A tryptophan lies at the heart of this site on a bacterial GP-PDE domain-containing protein, with a phenylalanine, a pair of arginines and several loops around it. The binder is a nanobody, and both chains are numbered sequentially rather than by an antibody scheme. Every structure and every change in binding described here is computed, not measured.

Target sequence: MHVHVEIKGQSSQLSHQTADLIRKHGMVGEATITSFQIARLQETRANAPELTTGWLVADVTDAVIAQARSLGLSQICPRANRITSELVRRLRAAGFVVRAWGVASEDLMRQVVQSGADGMTVNFPDKLIAYLATSTASRG

Starting nanobody: QVQLVESGGGLVQAGGSLRLSCAASGSISDYYMIGWYRQAPGKQRELVAAIDPFGETEYADSVKGRFTLSRDNAKNTVYLQMNSLKPEDTAVYYCNVEGESSYWGQGTQVTVSS

The predicted pose of the binder on its target:
């Protein structure tokens, strides 16, 4: 089971508290810390470098990629409607895990799967599981 | 952990209007997506309207120009203004917030008579 924990606040205490809970529950290696706020990820890298981190962004620019590399982040998480196969290939070649957010519809879900992204957050996981099973069976 | 309570559903004649409200027990501004889905009898649940933290909205093609999503951050409430209602809009409407976890309301019935 892999858990994604988003840090939303401006307090560095949240980064410490979140890391302590993950350690206490033995979830290191099974949890990724995500945030829209780069400062929260900087704090997590300093406080808990053993945890994987992911940056949630609307658009992926060269500056975003450079900053993510500089901080040693594990994931870049684009908005689903910005994701393409070319973007996924570029980000994976740069060493990032790619997970989409904002998957509000089945059409976007299918686009994200077809893009080759490593994952996504959805509010209809049963539909995603069914789609992936059909796609796997067709390749068989 | 957030609880969502929908209100504003009911019976309305075609061409009429309804305003749905979704009151949240906590802050809603921090979720990846917040909005409304609907499920008609015998159909799958589908997106109606959603908004992200940057203010970008998505609407189903079938409701564009008729439905407007808005929010009141001070009240932690999201609204769906539904105008020019059609019988095809008849469904249970669910409020949803999506982040690392997904939370759903219990749903409110909207019935549009011809």
């Amino acid at each position: 089971m892999h858990v994604h924990v988003e840090i939303k606040g401006q307090s560095s205490q949240l980064s410490h508290q979140t890391a302590d809970l993950i350690r206490k529950h033995g979830m290191v290696g099974e949890a990724t810390i995500t945030s829209f706020q780069i400062a929260r990820l900087q704090e997590t890298r300093a406080n808990a470098p053993e945890l994987t981190t992911g940056w949630l962004v609307a658009d992926v620019t060269d500056a975003v990629i450079a900053q993510a590399r500089s901080l040693g982040l594990s994931q870049i998480c684009p908005r689903a409607n910005r994701i393409t196969s070319e973007l996924v290939r570029r980000l994976r070649a740069a060493g990032f895990v790619v997970r989409a957010w904002g998957v509000a519809s089945e059409d976007l879900m299918r686009q994200v799967v077809q893009s080759g992204a490593d994952g996504m957050t959805v509010n209809f996981p049963d539909k995603l599981i069914a789609y992936l099973a059909t796609s796997t069976a067709s390749r068989g | 952990q957030v609880q969502l309570v929908e209100s504003g559903g009911g019976l309305v004649q075609a061409g009429g209007s309804l305003r749905l409200s979704c009151a949240a027990s906590g802050s809603i501004s921090d979720y990846y997506m917040i909005g409304w889905y609907r499920q008609a009898p015998g159909k799958q649940r589908e997106l109606v309207a959603a908004i992200d933290p940057f203010g970008e909205t998505e609407y189903a093609d079938s409701v564009k120009g008729r439905f407007t999503l808005s929010r009141d951050n001070a009240k932690n409430t999201v609204y769906l203004q539904m105008n020019s209602l059609k019988p095809e809009d008849t469904a249970v409407y669910y409020c949803n917030v999506e982040g690392e976890s997904s939370y759903w309301g219990q749903g409110t019935q909207v019935t549009v008579s011809s």

At the start, the binder's CDR1 and CDR2 gather around target Trp101 and Phe36, while its CDR3 and framework meet target Asn123. Each variant is made from the best design so far, called the baseline, and compared with it.

A50W+D52S+F54Y alters CDR2, where Ala50 grazes target Ala104, Asp52 lies against Trp101 and forms a salt bridge with Arg79, and Phe54 rests on Phe36, Ala58 and Trp101. Is this variant a poorer binder than the baseline? Yes, it is predicted to be far poorer, with no reliable pose. Losing the salt bridge or crowding the site could be responsible, but the mutations cannot be judged separately.

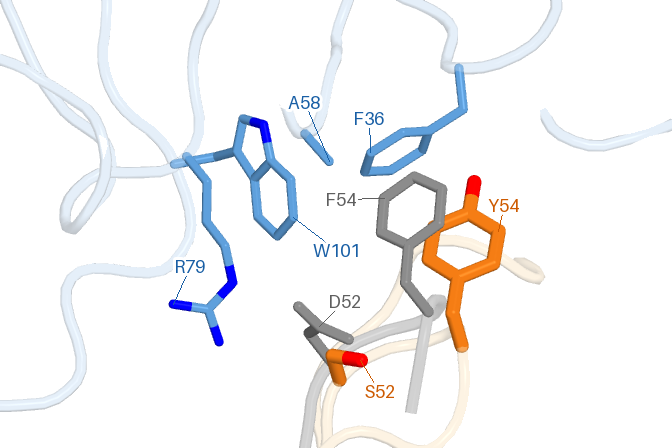
F54Y and D52S are overlaid on the earlier pose near Phe36, Arg79 and Trp101, with old side chains gray, new ones orange and target residues blue. These views use one predicted model apiece and draw its polar contacts as dashes; the description keeps to bonds found in a majority of the models.

Y31K replaces a CDR1 tyrosine that only brushes target Lys8. If built, would this variant beat the baseline? Probably not; it is expected to fall far short, and its placement is uncertain. A lysine might repel Lys8, though the tyrosine's slight contact does little to explain so large a loss.

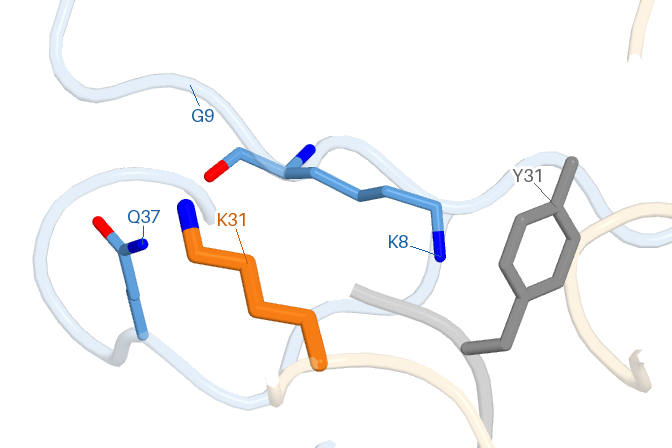
Y31K is overlaid on the earlier pose beside target Lys8, Gly9 and Gln37.

Y31N puts a small, neutral amide at that same spot by target Lys8. Does it improve binding, or is it a liability? It is a large predicted liability, again without a trustworthy pose. Charge alone therefore cannot account for both results, and the ring itself may matter.

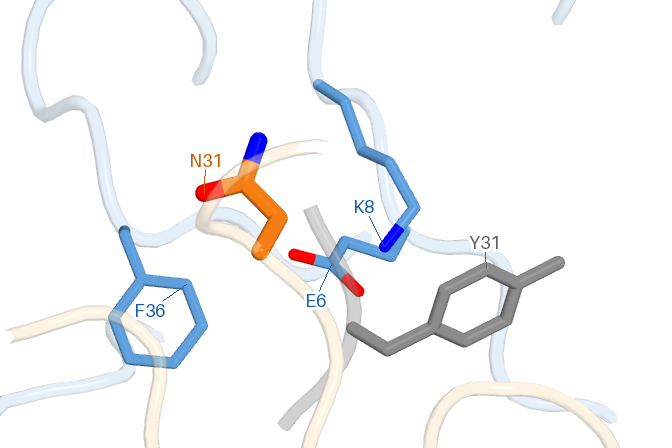
Y31N is overlaid on the earlier pose near target Glu6, Lys8 and Phe36.

E56F removes a CDR2 glutamate that forms salt bridges with target Arg79 and Arg82 and a hydrogen bond with Asn81. Is my colleague correct that this variant binds more poorly? Yes, much more poorly by prediction, and no dependable complex emerges. A phenyl ring presumably cannot replace a carboxylate's attraction to these arginines.

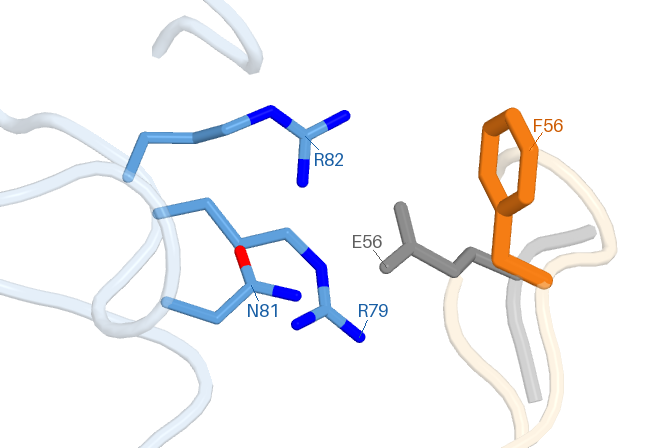
E56F is overlaid on the earlier pose by target Arg79, Asn81 and Arg82.

Y31P returns to the tyrosine at the edge of target Lys8. Is this variant a poorer binder than the baseline? Yes, far poorer in the model, which cannot place it with confidence. Proline restricts the backbone, but what it shares with the earlier replacements is the loss of the aromatic ring, which may support CDR1's shape.

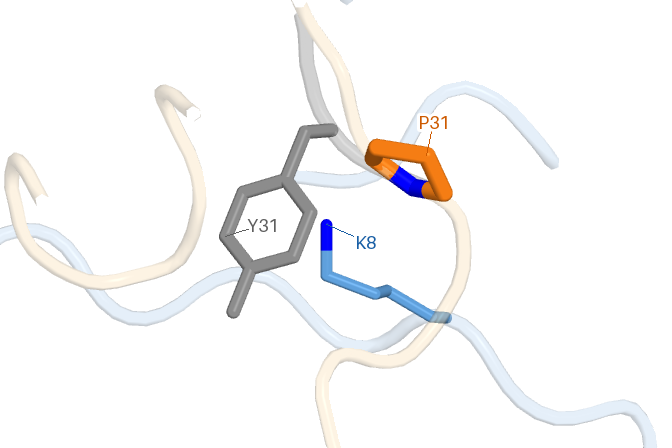
Y31P is overlaid on the earlier pose next to target Lys8.

E98Y changes a CDR3 glutamate that lies against target Thr121 and Val122 and hydrogen-bonds to the Val122 backbone. Would this variant outdo the baseline if made? Most likely, yes: it is predicted to bind better and becomes the baseline. The tyrosine contacts target Trp101, Gly102, Val103 and Thr121, hydrogen-bonding to the backbone of all but Trp101. A neutral ring probably fills this largely uncharged pocket better, although binder Tyr32 loses contact with target Glu6, and binder Ser102 with Asn123.

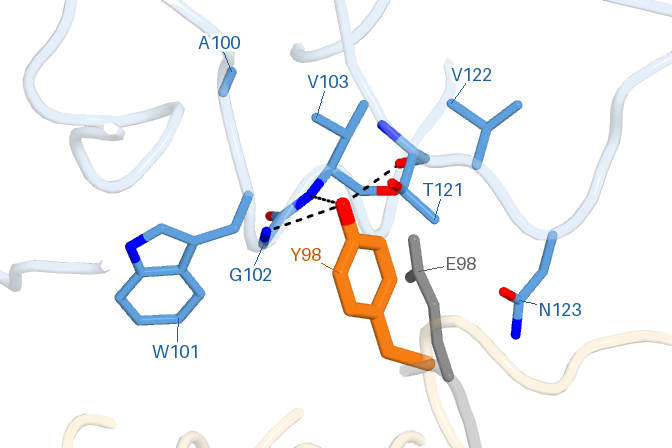
E98Y is shown among target Trp101, Gly102, Val103, Thr121 and Val122.

Y98R exchanges that new tyrosine, nestled between target Trp101 and Thr121, for arginine. Is this an improvement or a liability? It is a severe predicted liability, leaving no credible pose. Length and hydrogen-bonding ability are apparently not enough, and a positive charge may be costly to bury here.

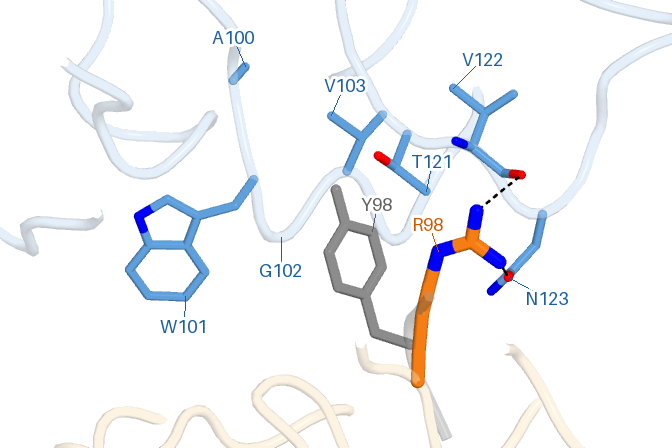
Y98R is shown with target Trp101, Gly102, Val103 and Thr121.

In the current baseline, Y31R replaces a tyrosine that now lies along target Lys8, Gly9 and Gln37 and hydrogen-bonds to Gln10 and, through its backbone, to Lys8. Is it true that this variant binds more poorly? Yes, the computed loss is large, and the pose is unreliable. These fuller contacts support the inference that the tyrosine helps seat CDR1.

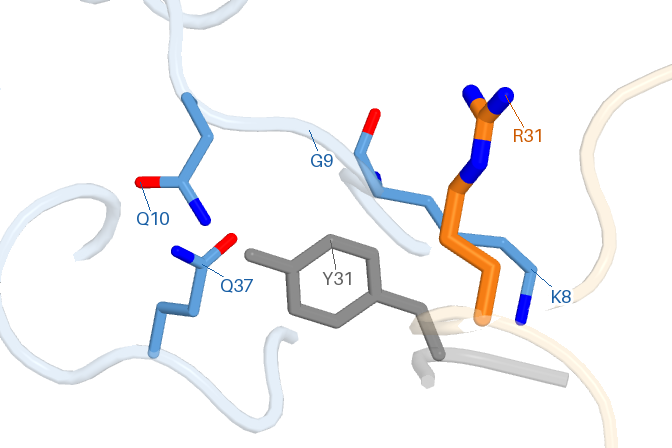
Y31R is overlaid on the earlier pose near target Lys8, Gly9, Gln10 and Gln37.

G99N adds a side chain to a CDR3 glycine whose backbone hydrogen-bonds to target Asn123. Is this variant a poorer binder? No, it is predicted to be equivalent, and Gly99 stays. The asparagine only skims target Glu6, Lys8 and Thr121, while binder Tyr98 loses packing against Gly102 and Val103. There seems to be room here, but little for an amide to gain.

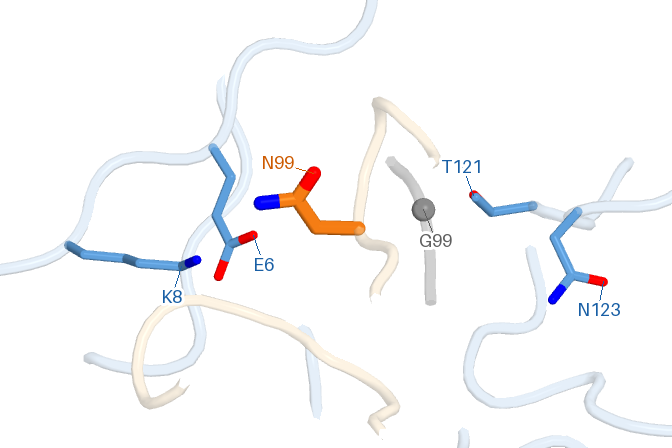
G99N is shown near target Glu6, Lys8, Thr121 and Asn123.

M33N replaces a CDR1 methionine resting on target Trp101 and Gly102. Assuming it were built, would it beat the baseline? Probably not; the prediction puts it far behind, with no convincing pose. A short polar side chain likely leaves this surface poorly covered.

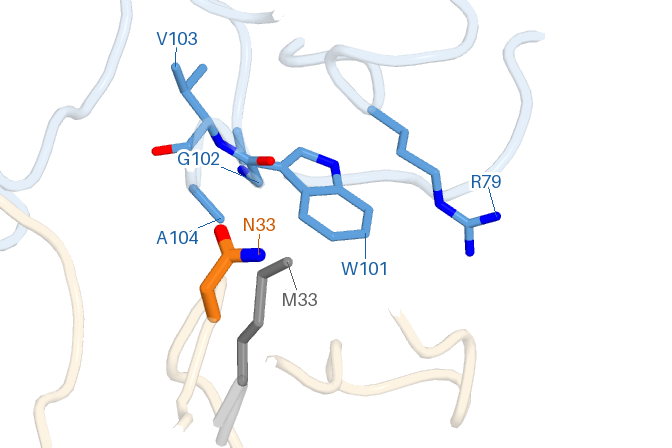
M33N is shown beside target Trp101, Gly102, Val103 and Ala104.

P53Y alters a CDR2 proline that sits against target Phe36 and Trp101. Does it help binding or hinder it? It improves predicted binding and joins the baseline. Tyrosine keeps the same partners, plausibly giving those aromatic rings a broader face to pack against, even though binder Tyr98 loses its packing on target Val103.

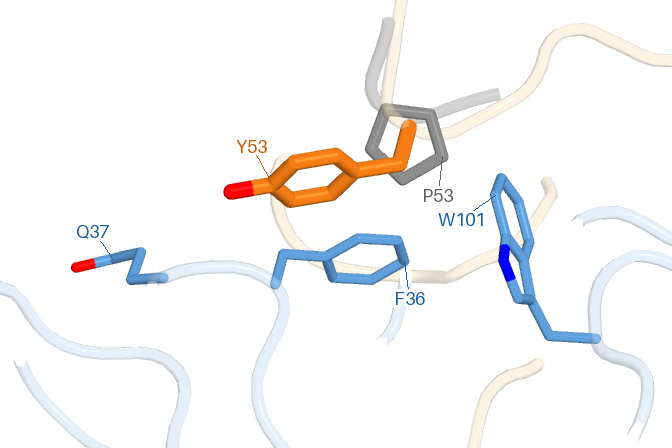
P53Y is shown with target Phe36, Gln37 and Trp101.

D30W+Y98H+E100N spans CDR1 and CDR3. Asp30 contacts target Lys8 and Glu100 contacts His4, while Tyr98 now lies on Gly102, Thr121, Val122 and Asn123 and hydrogen-bonds to the Val103 backbone. Is my colleague right to suspect poorer binding? Yes, it is modelled as far poorer. Trp30 covers target Lys8 and Gly9, and Asn100 hydrogen-bonds to the His4 backbone. His98 hydrogen-bonds to Thr121 and Asn123 but leaves Gly102 and Val103. Weaker anchoring on that loop may contribute, but no single mutation can be blamed.

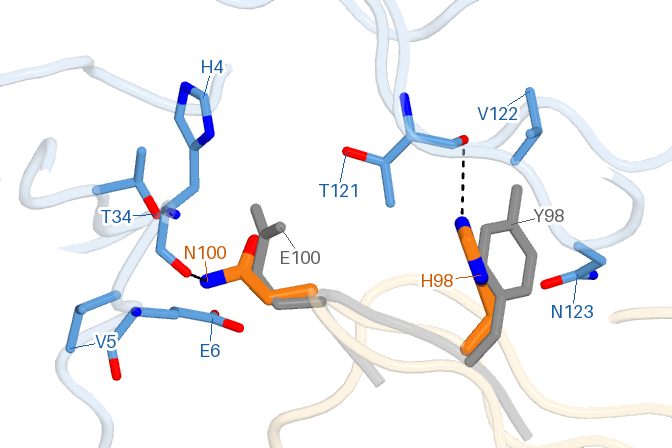
Y98H and E100N are shown near target His4, Thr121, Val122 and Asn123.

Y32E replaces a CDR1 tyrosine that touches target Glu6, Phe36, Leu56, Trp101 and Thr121. Is this variant a poorer binder than the baseline? No, the two are predicted to be equivalent, so the baseline stands. Glutamate keeps Phe36 and Trp101 and adds a hydrogen bond to the Gly102 backbone. That bond may offset the lost packing and the like charge of nearby target Glu6.

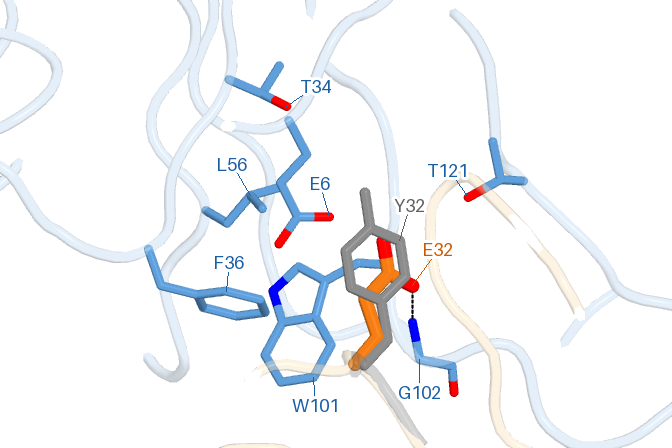
Y32E is shown among target Glu6, Phe36, Trp101 and Gly102.

M33F changes the methionine that, in this baseline, rests on target Gly102. Would the variant beat the baseline? Probably not; it is expected to fall short and is set aside. The ring reaches target Arg79 and Ala104 as well as Gly102, so more contact need not mean a better fit. It may sit awkwardly among the current neighbours.

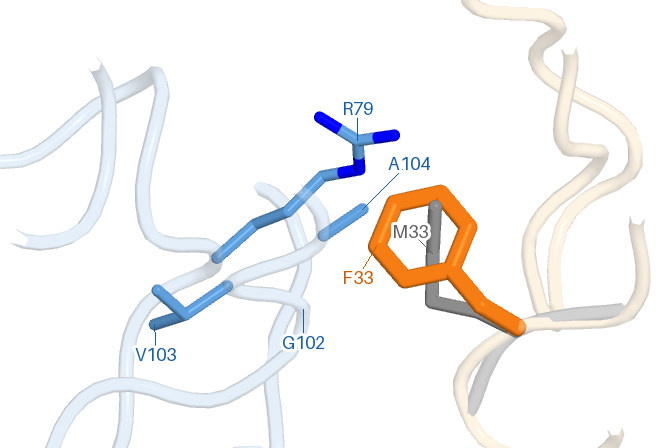
M33F is shown with target Arg79, Gly102, Val103 and Ala104.

Y32E+M33F+Y98F changes Tyr32 by target Phe36 and Trp101, Met33 on Gly102, and Tyr98, which packs from Gly102 across to Asn123 and hydrogen-bonds to the Val103 backbone. Is the combination an improvement or a liability? It improves predicted binding, and all three mutations enter the baseline.

Glu32 again bonds to the target's Gly102 backbone. Phe33 now covers Gly102, Val103 and Ala104 rather than Arg79, while Phe98 keeps Thr121, Val122 and Asn123. Binder Glu58 also trades its salt bridge with target Arg79 for a hydrogen bond to Ser105. Removing the hydroxyl at position 98 may free space for Phe33, but Y98F is never tested alone, so the credit belongs to the combination.

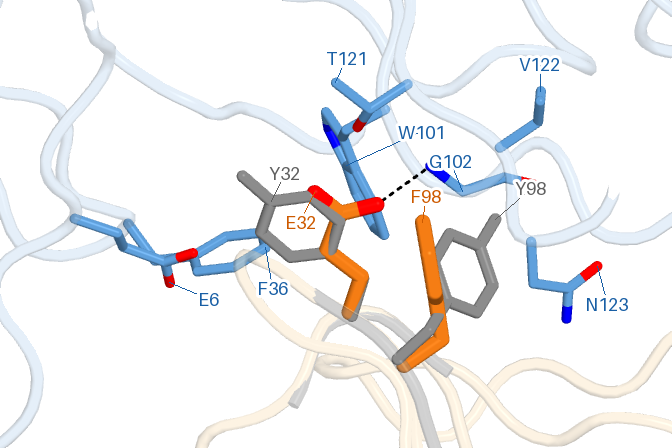
Y32E and Y98F are shown near target Glu6, Trp101, Gly102, Thr121 and Asn123.

E56D shortens the CDR2 glutamate, which now forms a salt bridge with target Arg82. Is it true, as my colleague thinks, that this variant binds more poorly? No, predicted binding is comparable, and Glu56 remains. Aspartate pairs with both Arg79 and Arg82, suggesting that the negative charge matters more than side-chain length.

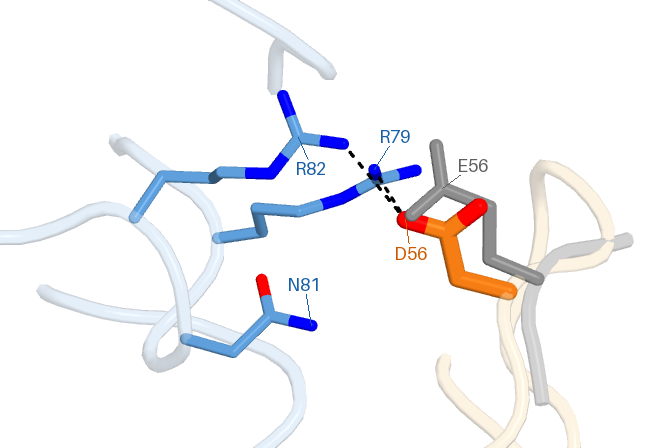
E56D is shown beside target Arg79, Asn81 and Arg82.

The best design overall carries Y32E+M33F+P53Y+Y98F, with position 98 passing from glutamate through tyrosine to phenylalanine. It is predicted to bind far better than the starting nanobody, with a confidently modelled interface.

Final nanobody: QVQLVESGGGLVQAGGSLRLSCAASGSISDYEFIGWYRQAPGKQRELVAAIDYFGETEYADSVKGRFTLSRDNAKNTVYLQMNSLKPEDTAVYYCNVFGESSYWGQGTQVTVSS

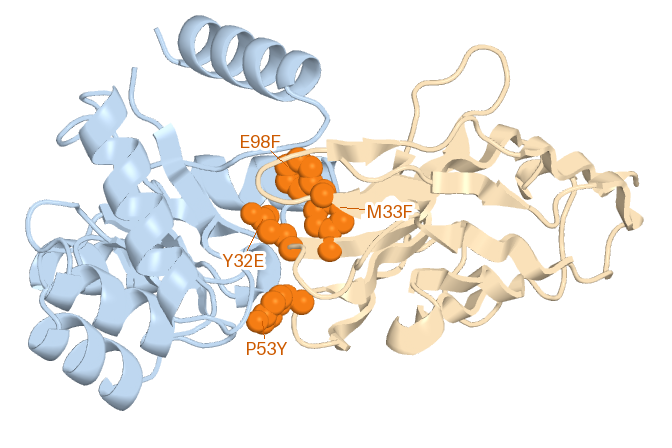
The final complex has the target in pale blue and the binder in pale orange, with side chains that differ from the start as orange spheres.

The predictions favor aromatic rings at binder positions 53 and 54, against target Phe36 and Trp101, and tyrosine or, in the final combination, phenylalanine at 98, against Thr121 to Asn123. Position 33 suits a hydrophobic side chain over target Gly102, with phenylalanine favored only alongside Glu32 and Phe98. Position 32 tolerates tyrosine or glutamate. Target Arg79 and Arg82 appear to want acidic partners: binder Asp52, and either glutamate or aspartate at 56. Binder Tyr37 and Asn96 also hydrogen-bond to target Asn123, though neither is varied here.

The predictions argue against arginine at 98, asparagine at 33 and trading the acid at 56 for a ring. They also favor keeping binder Tyr31 beside target Lys8: however modest its contacts can look, every replacement tried brings a large predicted loss.